Interviewer: The starting design is a 65-residue minibinder: QIESIYALVKELIEAKIKGDEEKAKKILKELKEEYKYYKENYFDDNSQSDKFLEKLMRFLFREFQ

Its target is leucyl/phenylalanyl-tRNA--protein transferase from Bacteroidota, possibly just one domain: MIYLTNDKTSFPSPDTASEEGIVALGGNLTPERLIEAYSEGIFPWYNEGEPVVWWCPDPRFVLFREKLHISKHMRKMLREAPYRVTYNHCFTEVMRQCATVPRKDQDGTWIHPELIEAYTGLHKRGIAHSVEVWEGDVLIGGLYGLKMGKIFCGESMFSKRNNASEYGFITYLQAHPDIALVDCQIYSEYLERLGAEEIPRKEFLALLGKAYEERENEKIIT

Structure prediction before any mutation:
């Protein structure tokens, strides 16, 4: 097992992840470390005060754009457009809301101040995006994640109104037609209902590598 | 409680990094007992946090035996 004792220790190949999907332990949450991790399909998940745990699970949970299910109710909401949606307007506040708004599947302790600071650093670099859903001037829902080219790594969402985060998520995908795949990390019943599915880690890593090659080819043409 | 579990995880990893195998074995035993209680009384199959916790526990119990 690899312990990341400083910022210079490289991640092992994500193919070496344990059966549980653990790649490495320790290290610091810096923007540079996070960029390296997400570029290789590795993400952190740990509680405040714990050593950082770096994951690349098998299977990986993903949502292909073409498999996105938009319910009849949600299609009606999107046509009526009752909410204003903004992007990257208040990234740090979106994270704080994800940390504090009650949800049955999490208690918010994993979205701690160190994590908020690190991901805000990614936001300032244009990598981490937020989606804000407004009713008037009231923030009623949102989500944040990392836009890594054609792949969006969804991190967390919150809703103060039924469907607010879903409304924002679908609106974001429609506004960013270049996103082909949403990385959902691990199984979620909610995202399964939206069309997400489990795929082998090897297949996910191949998709990630192909997205990188396509970006390099685009640079060559220009 | 889940806070006591993560405190033991931190202590376990620190002991392993220092090479203190006797301390690590003691902490691992305490961690197994605390996690068993948590799993029997609080674990939620629909919680993302609990899914990650279960994966971490399986890994630690295997690697540090």
């Amino acid at each position: 097992m690899i312990y990341l004792t400083n910022d210079k220790t490289s991640f092992p190949s994500p193919d070496t992840a344990s059966e549980e999907g653990i790649v490495a332990l320790g290290g610091n949450l810096t923007p540079e470390r996070l960029i390296e991790a997400y570029s290789e399909g590795i993400f952190p998940w740990y509680n405040e005060g714990e050593p950082v745990v770096w994951w690349c699970p098998d299977p990986r949970f993903v949502l292909f754009r073409e498999k996105l299910h938009i319910s009849k109710h949600m299609r009606k909401m999107l046509r009526e457009a009752p909410y204003r949606v903004t992007y990257n307007h208040c990234f740090t506040e979106v994270m704080r809301q994800c940390a504090t708004v009650p949800r049955k599947d999490q208690d918010g302790t994993w979205i701690h101040p160190e994590l908020i600071e690190a991901y805000t650093g990614l936001h300032k670099r244009g990598i981490a995006h937020s989606v804000e859903v407004w009713e008037g001037d009231v923030l009623i829902g949102g989500l944040y994640g990392l836009k890594m080219g054609k792949i969006f790594c969804g991190e967390s969402m919150f809703s103060k109104r039924n469907n607010a985060s879903e409304y924002g998520f679908i609106t974001y995908l429609q506004a960013h037609p270049d996103i082909a795949l949403v990385d959902c990390q691990i199984y979620s019943e909610y995202l399964e209902r939206l069309g997400a599915e489990e795929i082998p880690r090897k297949e996910f890593l191949a998709l990630l590598g192909k997205a990188y090659e396509e970006r390099e080819n685009e640079k060559i043409i220009t | 409680q889940i806070e006591s579990i993560y405190a033991l995880v931190k202590e376990l990893i620190e002991a392993k990094i220092k090479g203190d195998e006797e301390k690590a074995k003691k902490i691992l035993k305490e961690l197994k007992e605390e996690y068993k209680y948590y799993k029997e009384n609080y674990f939620d199959d629909n919680s993302q946090s609990d899914k990650f916790l279960e994966k971490l526990m399986r890994f630690l119990f295997r690697e540090f035996q």

How does the binder sit?

Designer: Every structure and binding effect here is computed, with no assay behind it. The binder's third helix lays Phe52 against target Phe43, Trp45, Trp55 and Ile186, and its Arg62 forms salt bridges with target Glu19 and Glu20. The first helix covers target Tyr3, Leu25 and a loop including Asn47 and Pro51. Each candidate is made from, and compared with, the best design so far, called the reference.

Interviewer: Where does K55L+R62M land relative to the reference?

Designer: Below it, by prediction. Binder Lys55 originally rests on target Glu20 and Trp55, while Arg62 pairs with both glutamates. The candidate has no reliable modelled placement, so its contacts are unknown. Removing positive charges beside an acidic patch plausibly hurts, though neither mutation is isolated.

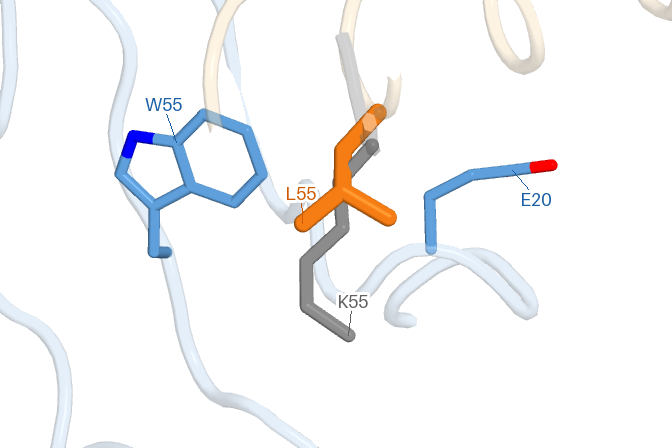
K55L beside target Glu20 and Trp55, with the old side chain gray, the new one orange and target residues blue. Only one of the repeated predictions is pictured each time, with dashes for its possible hydrogen bonds; a bond that most other predictions lack is treated as absent in the text.

Interviewer: Any binding penalty from D44V?

Designer: None predicted, and no bonus either. This binder loop position makes no lasting target contact as aspartate or valine. Binder Leu56 picks up target Val53, but the reference stays, as it does after any tie.

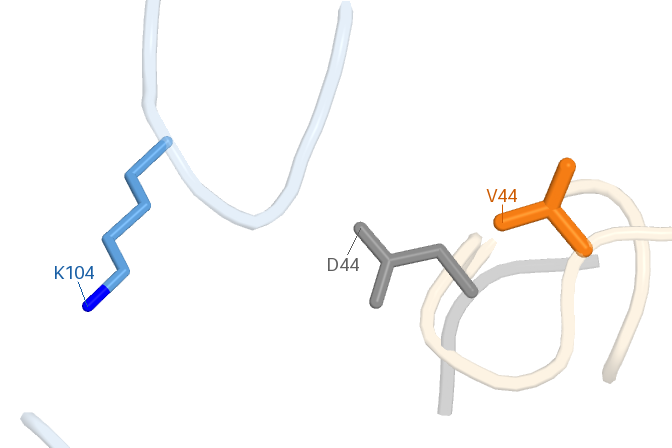
D44V with target Lys104.

Interviewer: What does F59N do to affinity?

Designer: Nothing meaningful; predicted affinity holds steady. Binder Phe59 lies against target Met1, Ser18, Glu20 and Ile22. Asparagine still touches Met1 and Ile22 and hydrogen-bonds to the other two, so polar bonds may compensate for the missing ring.

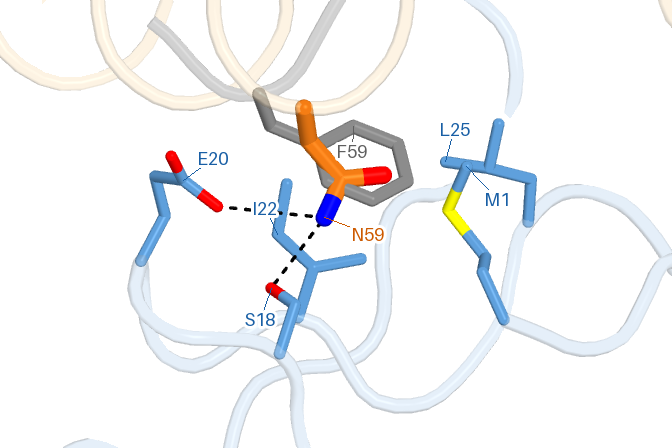
F59N among target Met1, Ser18, Glu20, Ile22 and Leu25.

Interviewer: Does S49W+F59N bind less or more avidly than the reference?

Designer: About equally avidly, as modelled. Binder Ser49 touches only target Trp45, whereas tryptophan also reaches Tyr46, Asn47 and Trp110 and hydrogen-bonds to Thr109. Binder Asn59 behaves as it does alone. The contacts don't explain why the broader footprint brings no gain.

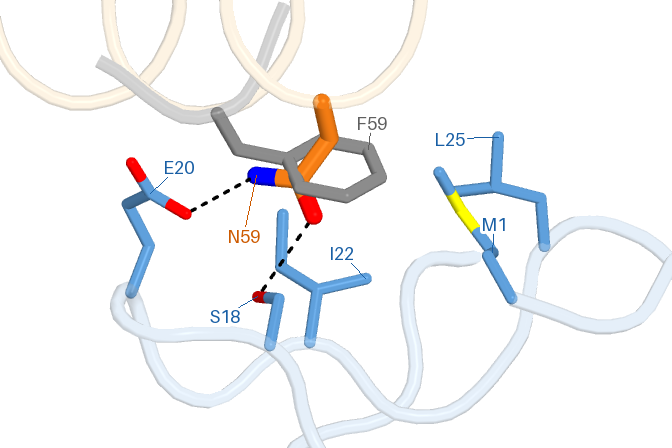
F59N, from S49W+F59N, near target Met1, Ser18, Glu20 and Ile22.

Interviewer: Should I worry that I13M might wreck binding?

Designer: No, it is predicted to leave binding alone. Binder Ile13 sits against target Leu25 and Pro51, and methionine keeps both while adding Tyr3. Either hydrophobic side chain seems to serve.

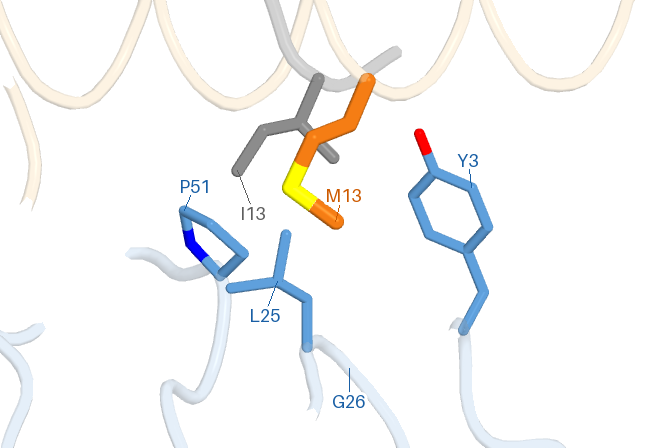
I13M with target Tyr3, Leu25, Gly26 and Pro51.

Interviewer: Imagine the reference with only I13N changed. How would its affinity compare?

Designer: Comparable, in the prediction. Asparagine trades the isoleucine's contacts with target Leu25 and Pro51 for Tyr3. Meanwhile binder Tyr6 reaches target Pro51, and binder Phe52 adds target Glu50 and Val53, so an adjusted fit may absorb the change.

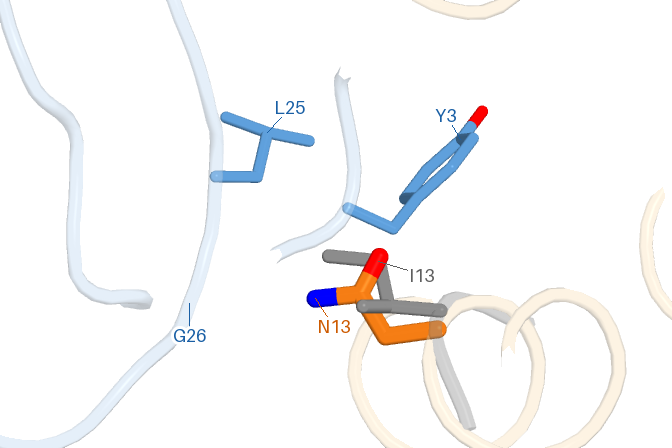
I13N near target Tyr3, Leu25 and Gly26, with the old binder overlaid on the new pose.

Interviewer: Where does Q48K land?

Designer: Below the reference in predicted binding. Binder Gln48 leans on target Ile186 and hydrogen-bonds to the backbone of Tyr187. Lysine gives up both and only grazes target Asp105 and Gln106. Its charge apparently finds no partner good enough to repay that loss.

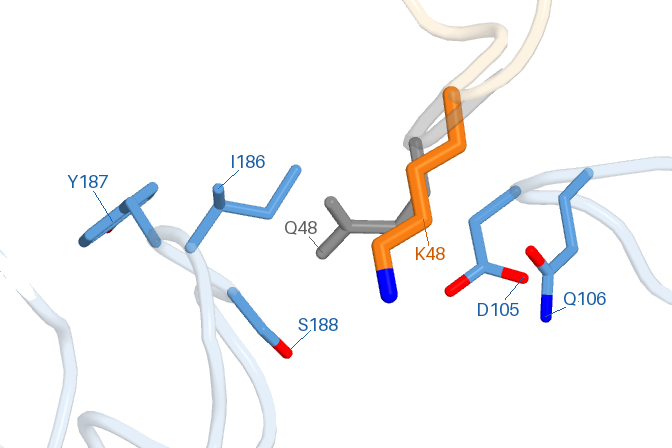
Q48K with target Asp105, Gln106, Ile186 and Tyr187.

Interviewer: Any binding penalty from F52M?

Designer: None; it's a large predicted bonus, and this becomes the reference. Methionine keeps the phenylalanine's contacts with target Trp45, Trp55 and Ile186, dropping Phe43. Binder Ser49 gains a hydrogen bond to target Asn47, and binder Leu56 meets target Val53. A flexible thioether may fit these tryptophans better than a rigid ring, letting the helix settle.

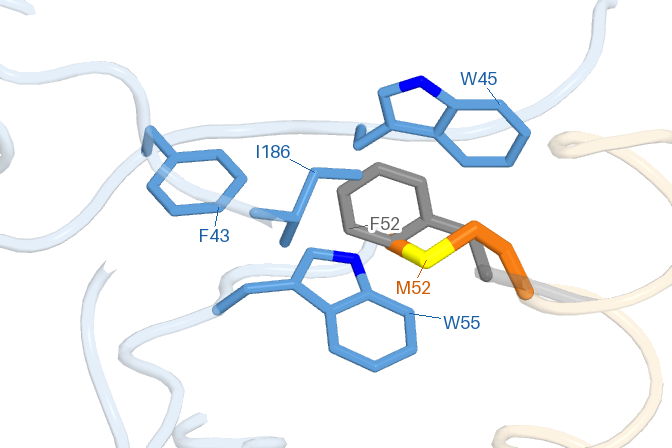
F52M among target Phe43, Trp45, Trp55 and Ile186.

Interviewer: What does L56M+R58H do to affinity?

Designer: It lowers predicted affinity sharply, so neither mutation is kept. Binder Met56 retains the leucine's contact with target Val53 and adds Ile22. Binder His58 replaces the arginine's salt bridges to target Glu19 and Glu20 with a hydrogen bond to Glu20, and binder Ser49 loses its bond to target Asn47. Weaker charge pairing or disturbed packing could be responsible.

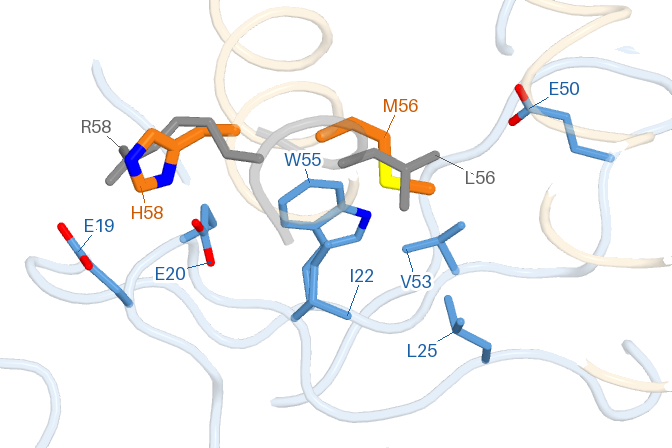
L56M+R58H near target Glu19, Glu20, Ile22 and Val53.

Interviewer: Does V9S+Q48L bind less or more avidly?

Designer: More avidly, by prediction, making it the new reference. Binder position 9 touches target Pro51 either way. Binder Leu48 leaves the glutamine's spot on target Ile186 for Trp45 and Gln106, and its backbone hydrogen-bonds to that of target Asp105. Binder Lys10 also engages target Gly49, Glu50 and Pro51. Leucine plausibly suits the tryptophan's nonpolar surface, but the gain belongs to the pair.

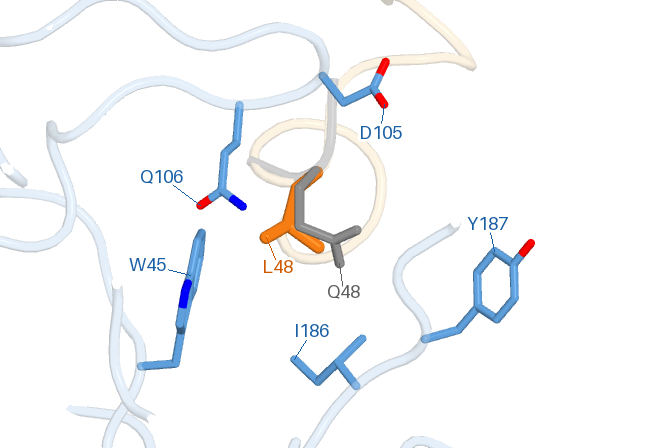
Q48L with target Trp45, Asp105, Gln106 and Ile186.

Interviewer: Should I worry about L48Q+M52F?

Designer: Yes, binding is predicted to worsen. Binder Gln48 exchanges the leucine's contacts with target Trp45, Asp105 and Gln106 for a hydrogen bond to the Tyr187 backbone. Binder Phe52 touches the same residues as methionine, so any difference there may lie in shape. Only V9S remains in this candidate, and it evidently cannot sustain the gains alone. The reference stands.

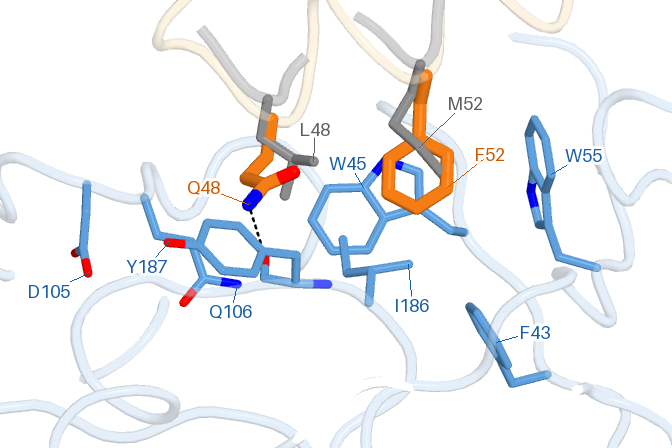
L48Q+M52F among target Trp45, Trp55, Asp105, Gln106, Ile186 and Tyr187.

Interviewer: Suppose the only difference is L53T. How would affinity compare?

Designer: Roughly unchanged, as computed. Binder Leu53 only brushes target Glu50, while threonine hydrogen-bonds to both Asn47 and Glu50. Binder Lys10, however, loses its bond to the backbone of target Gly49. New hydrogen bonds also replace bonds to water, which may limit their value.

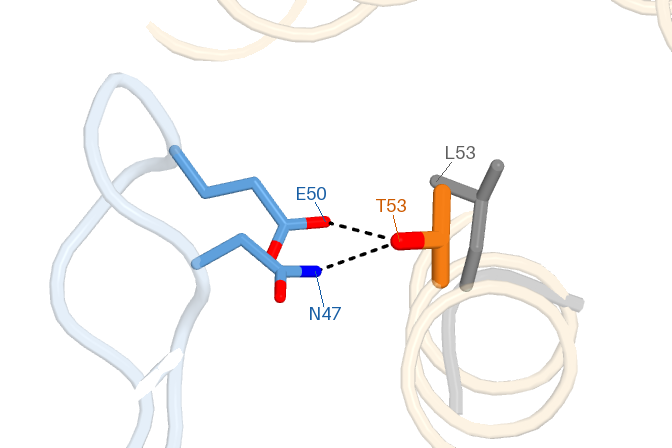
L53T beside target Asn47 and Glu50.

Interviewer: Where does Q65S land?

Designer: On par with the reference, in the prediction. The binder's terminal residue has no persistent target contact as glutamine or serine, so there seems little to gain or lose.

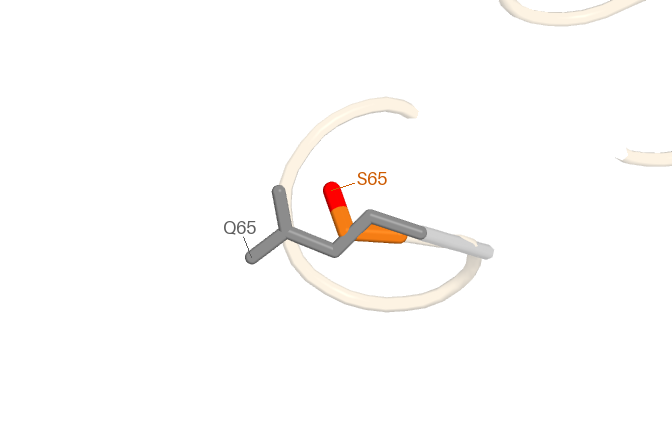
Q65S, with no target residue near enough to draw.

Interviewer: Any penalty from I2V?

Designer: None expected, nor any bonus. Valine trims one carbon from the start of the binder's first helix, where neither side chain holds on to the target.

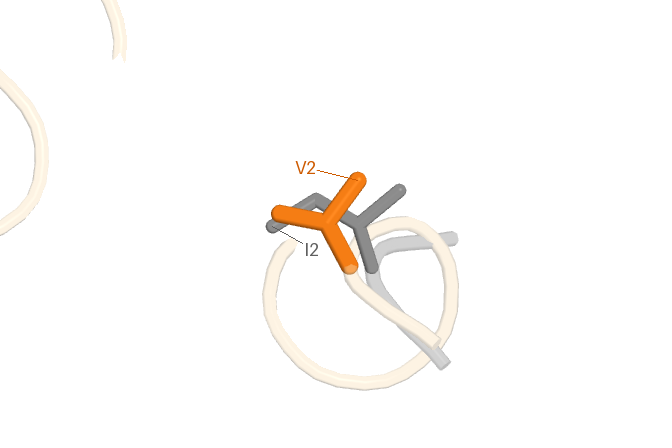
I2V, with no target residue within drawing range.

Interviewer: What does I13V+I27T do to affinity?

Designer: Modelled affinity holds steady. Binder Val13 keeps target Leu25 and Pro51 but loses Tyr3, which the isoleucine reaches in this reference. That contact seems dispensable. Position 27, in the binder's second helix, has no stable target partner before or after.

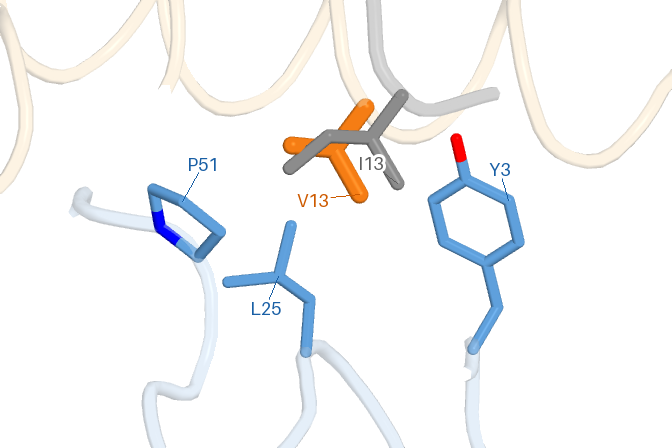
I13V, from I13V+I27T, with target Tyr3, Leu25 and Pro51.

Interviewer: Does I17M bind less or more avidly?

Designer: About equally avidly, by prediction. Binder Ile17 and its methionine replacement both rest on target Tyr3, and the longer chain finds nothing further.

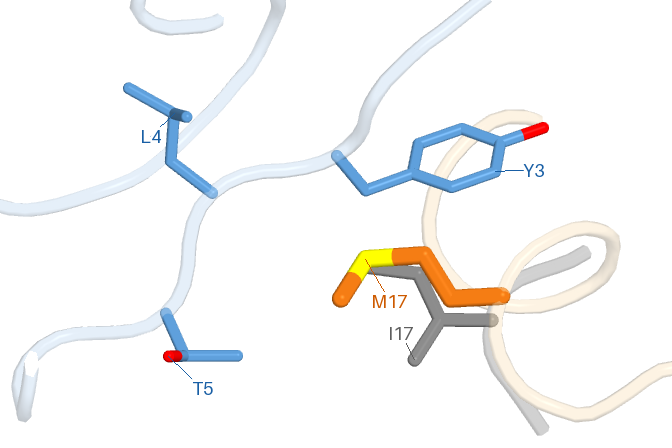
I17M near target Tyr3, Leu4 and Thr5.

Interviewer: Should I worry about I13V+R58N?

Designer: No, computed binding stays about the same. Binder Val13 again lets go of target Tyr3. Binder Asn58 still touches target Glu20 but lacks the arginine's salt bridge to Glu19. That charge therefore looks optional here, so lost charge alone is an unconvincing explanation for L56M+R58H. Methionine at 56, or histidine specifically at 58, may matter more.

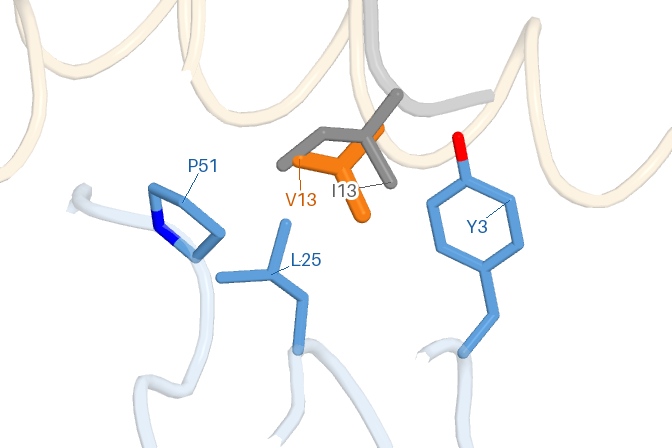
I13V, from I13V+R58N, with target Tyr3, Leu25 and Pro51.

Interviewer: Imagine the reference carrying K16I+F59H. How would affinity compare?

Designer: Predicted affinity is lower, so the reference stays. Binder Ile16 settles against target Tyr3, which the lysine only skims. Binder His59 keeps target Met1 and Ile22 but loses the phenylalanine's contacts with Ser18 and Leu25. Hydrogen bonds to the target backbone at Gly49 and Asp105 also disappear. Histidine may fit poorly, but asparagine is tolerated there in the starting design, so polarity alone is an unlikely cause, and K16I may contribute.

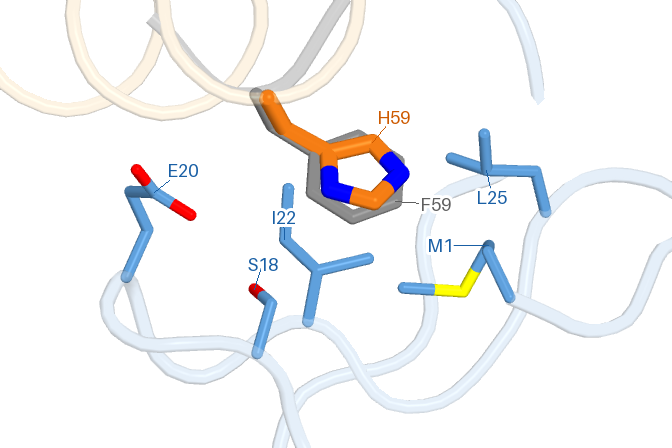
F59H among target Met1, Ser18, Glu20, Ile22 and Leu25.

Interviewer: Which design comes out best overall?

Designer: The one carrying V9S+Q48L+F52M, predicted to bind far better than the start, with a confidently modelled interface: QIESIYALSKELIEAKIKGDEEKAKKILKELKEEYKYYKENYFDDNSLSDKMLEKLMRFLFREFQ

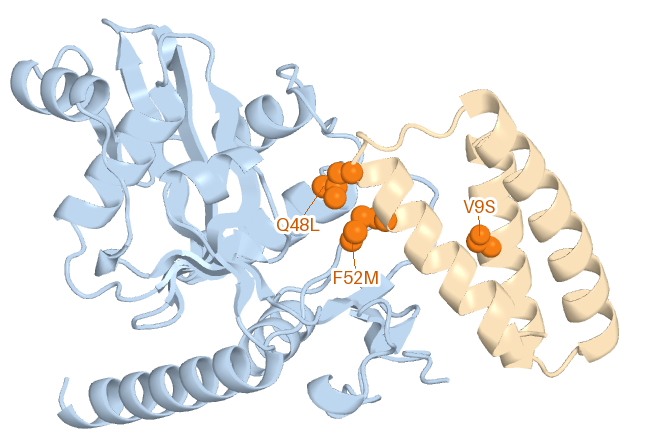
The whole final complex, with the target pale blue, the binder pale orange and the side chains from V9S+Q48L+F52M as orange spheres.

Interviewer: What does this target want from a binder?

Designer: The predictions favor nonpolar, nonaromatic side chains on the third helix facing the target's tryptophans. The clearest case is binder Met52 against target Trp45, Trp55 and Ile186. Binder Leu48 beside it is favored together with Ser9, while lysine at 48 is best avoided.

Further along, they favor keeping binder Lys55 and Arg62 by the target's acidic Glu19 and Glu20, and Leu56 on target Val53. Binder position 58 accepts arginine or asparagine, and 59 accepts phenylalanine or, at least in the starting design, asparagine. The pairs K55L+R62M, L56M+R58H and K16I+F59H are disfavored, though no single member can be blamed.

The first helix covers target Tyr3, Leu25 and Pro51, with some freedom at binder positions 13 and 17. Extra contacts from binder positions 49 and 53 bring no predicted gain, so how a side chain fits around the target's tryptophans appears to matter more than how much it touches.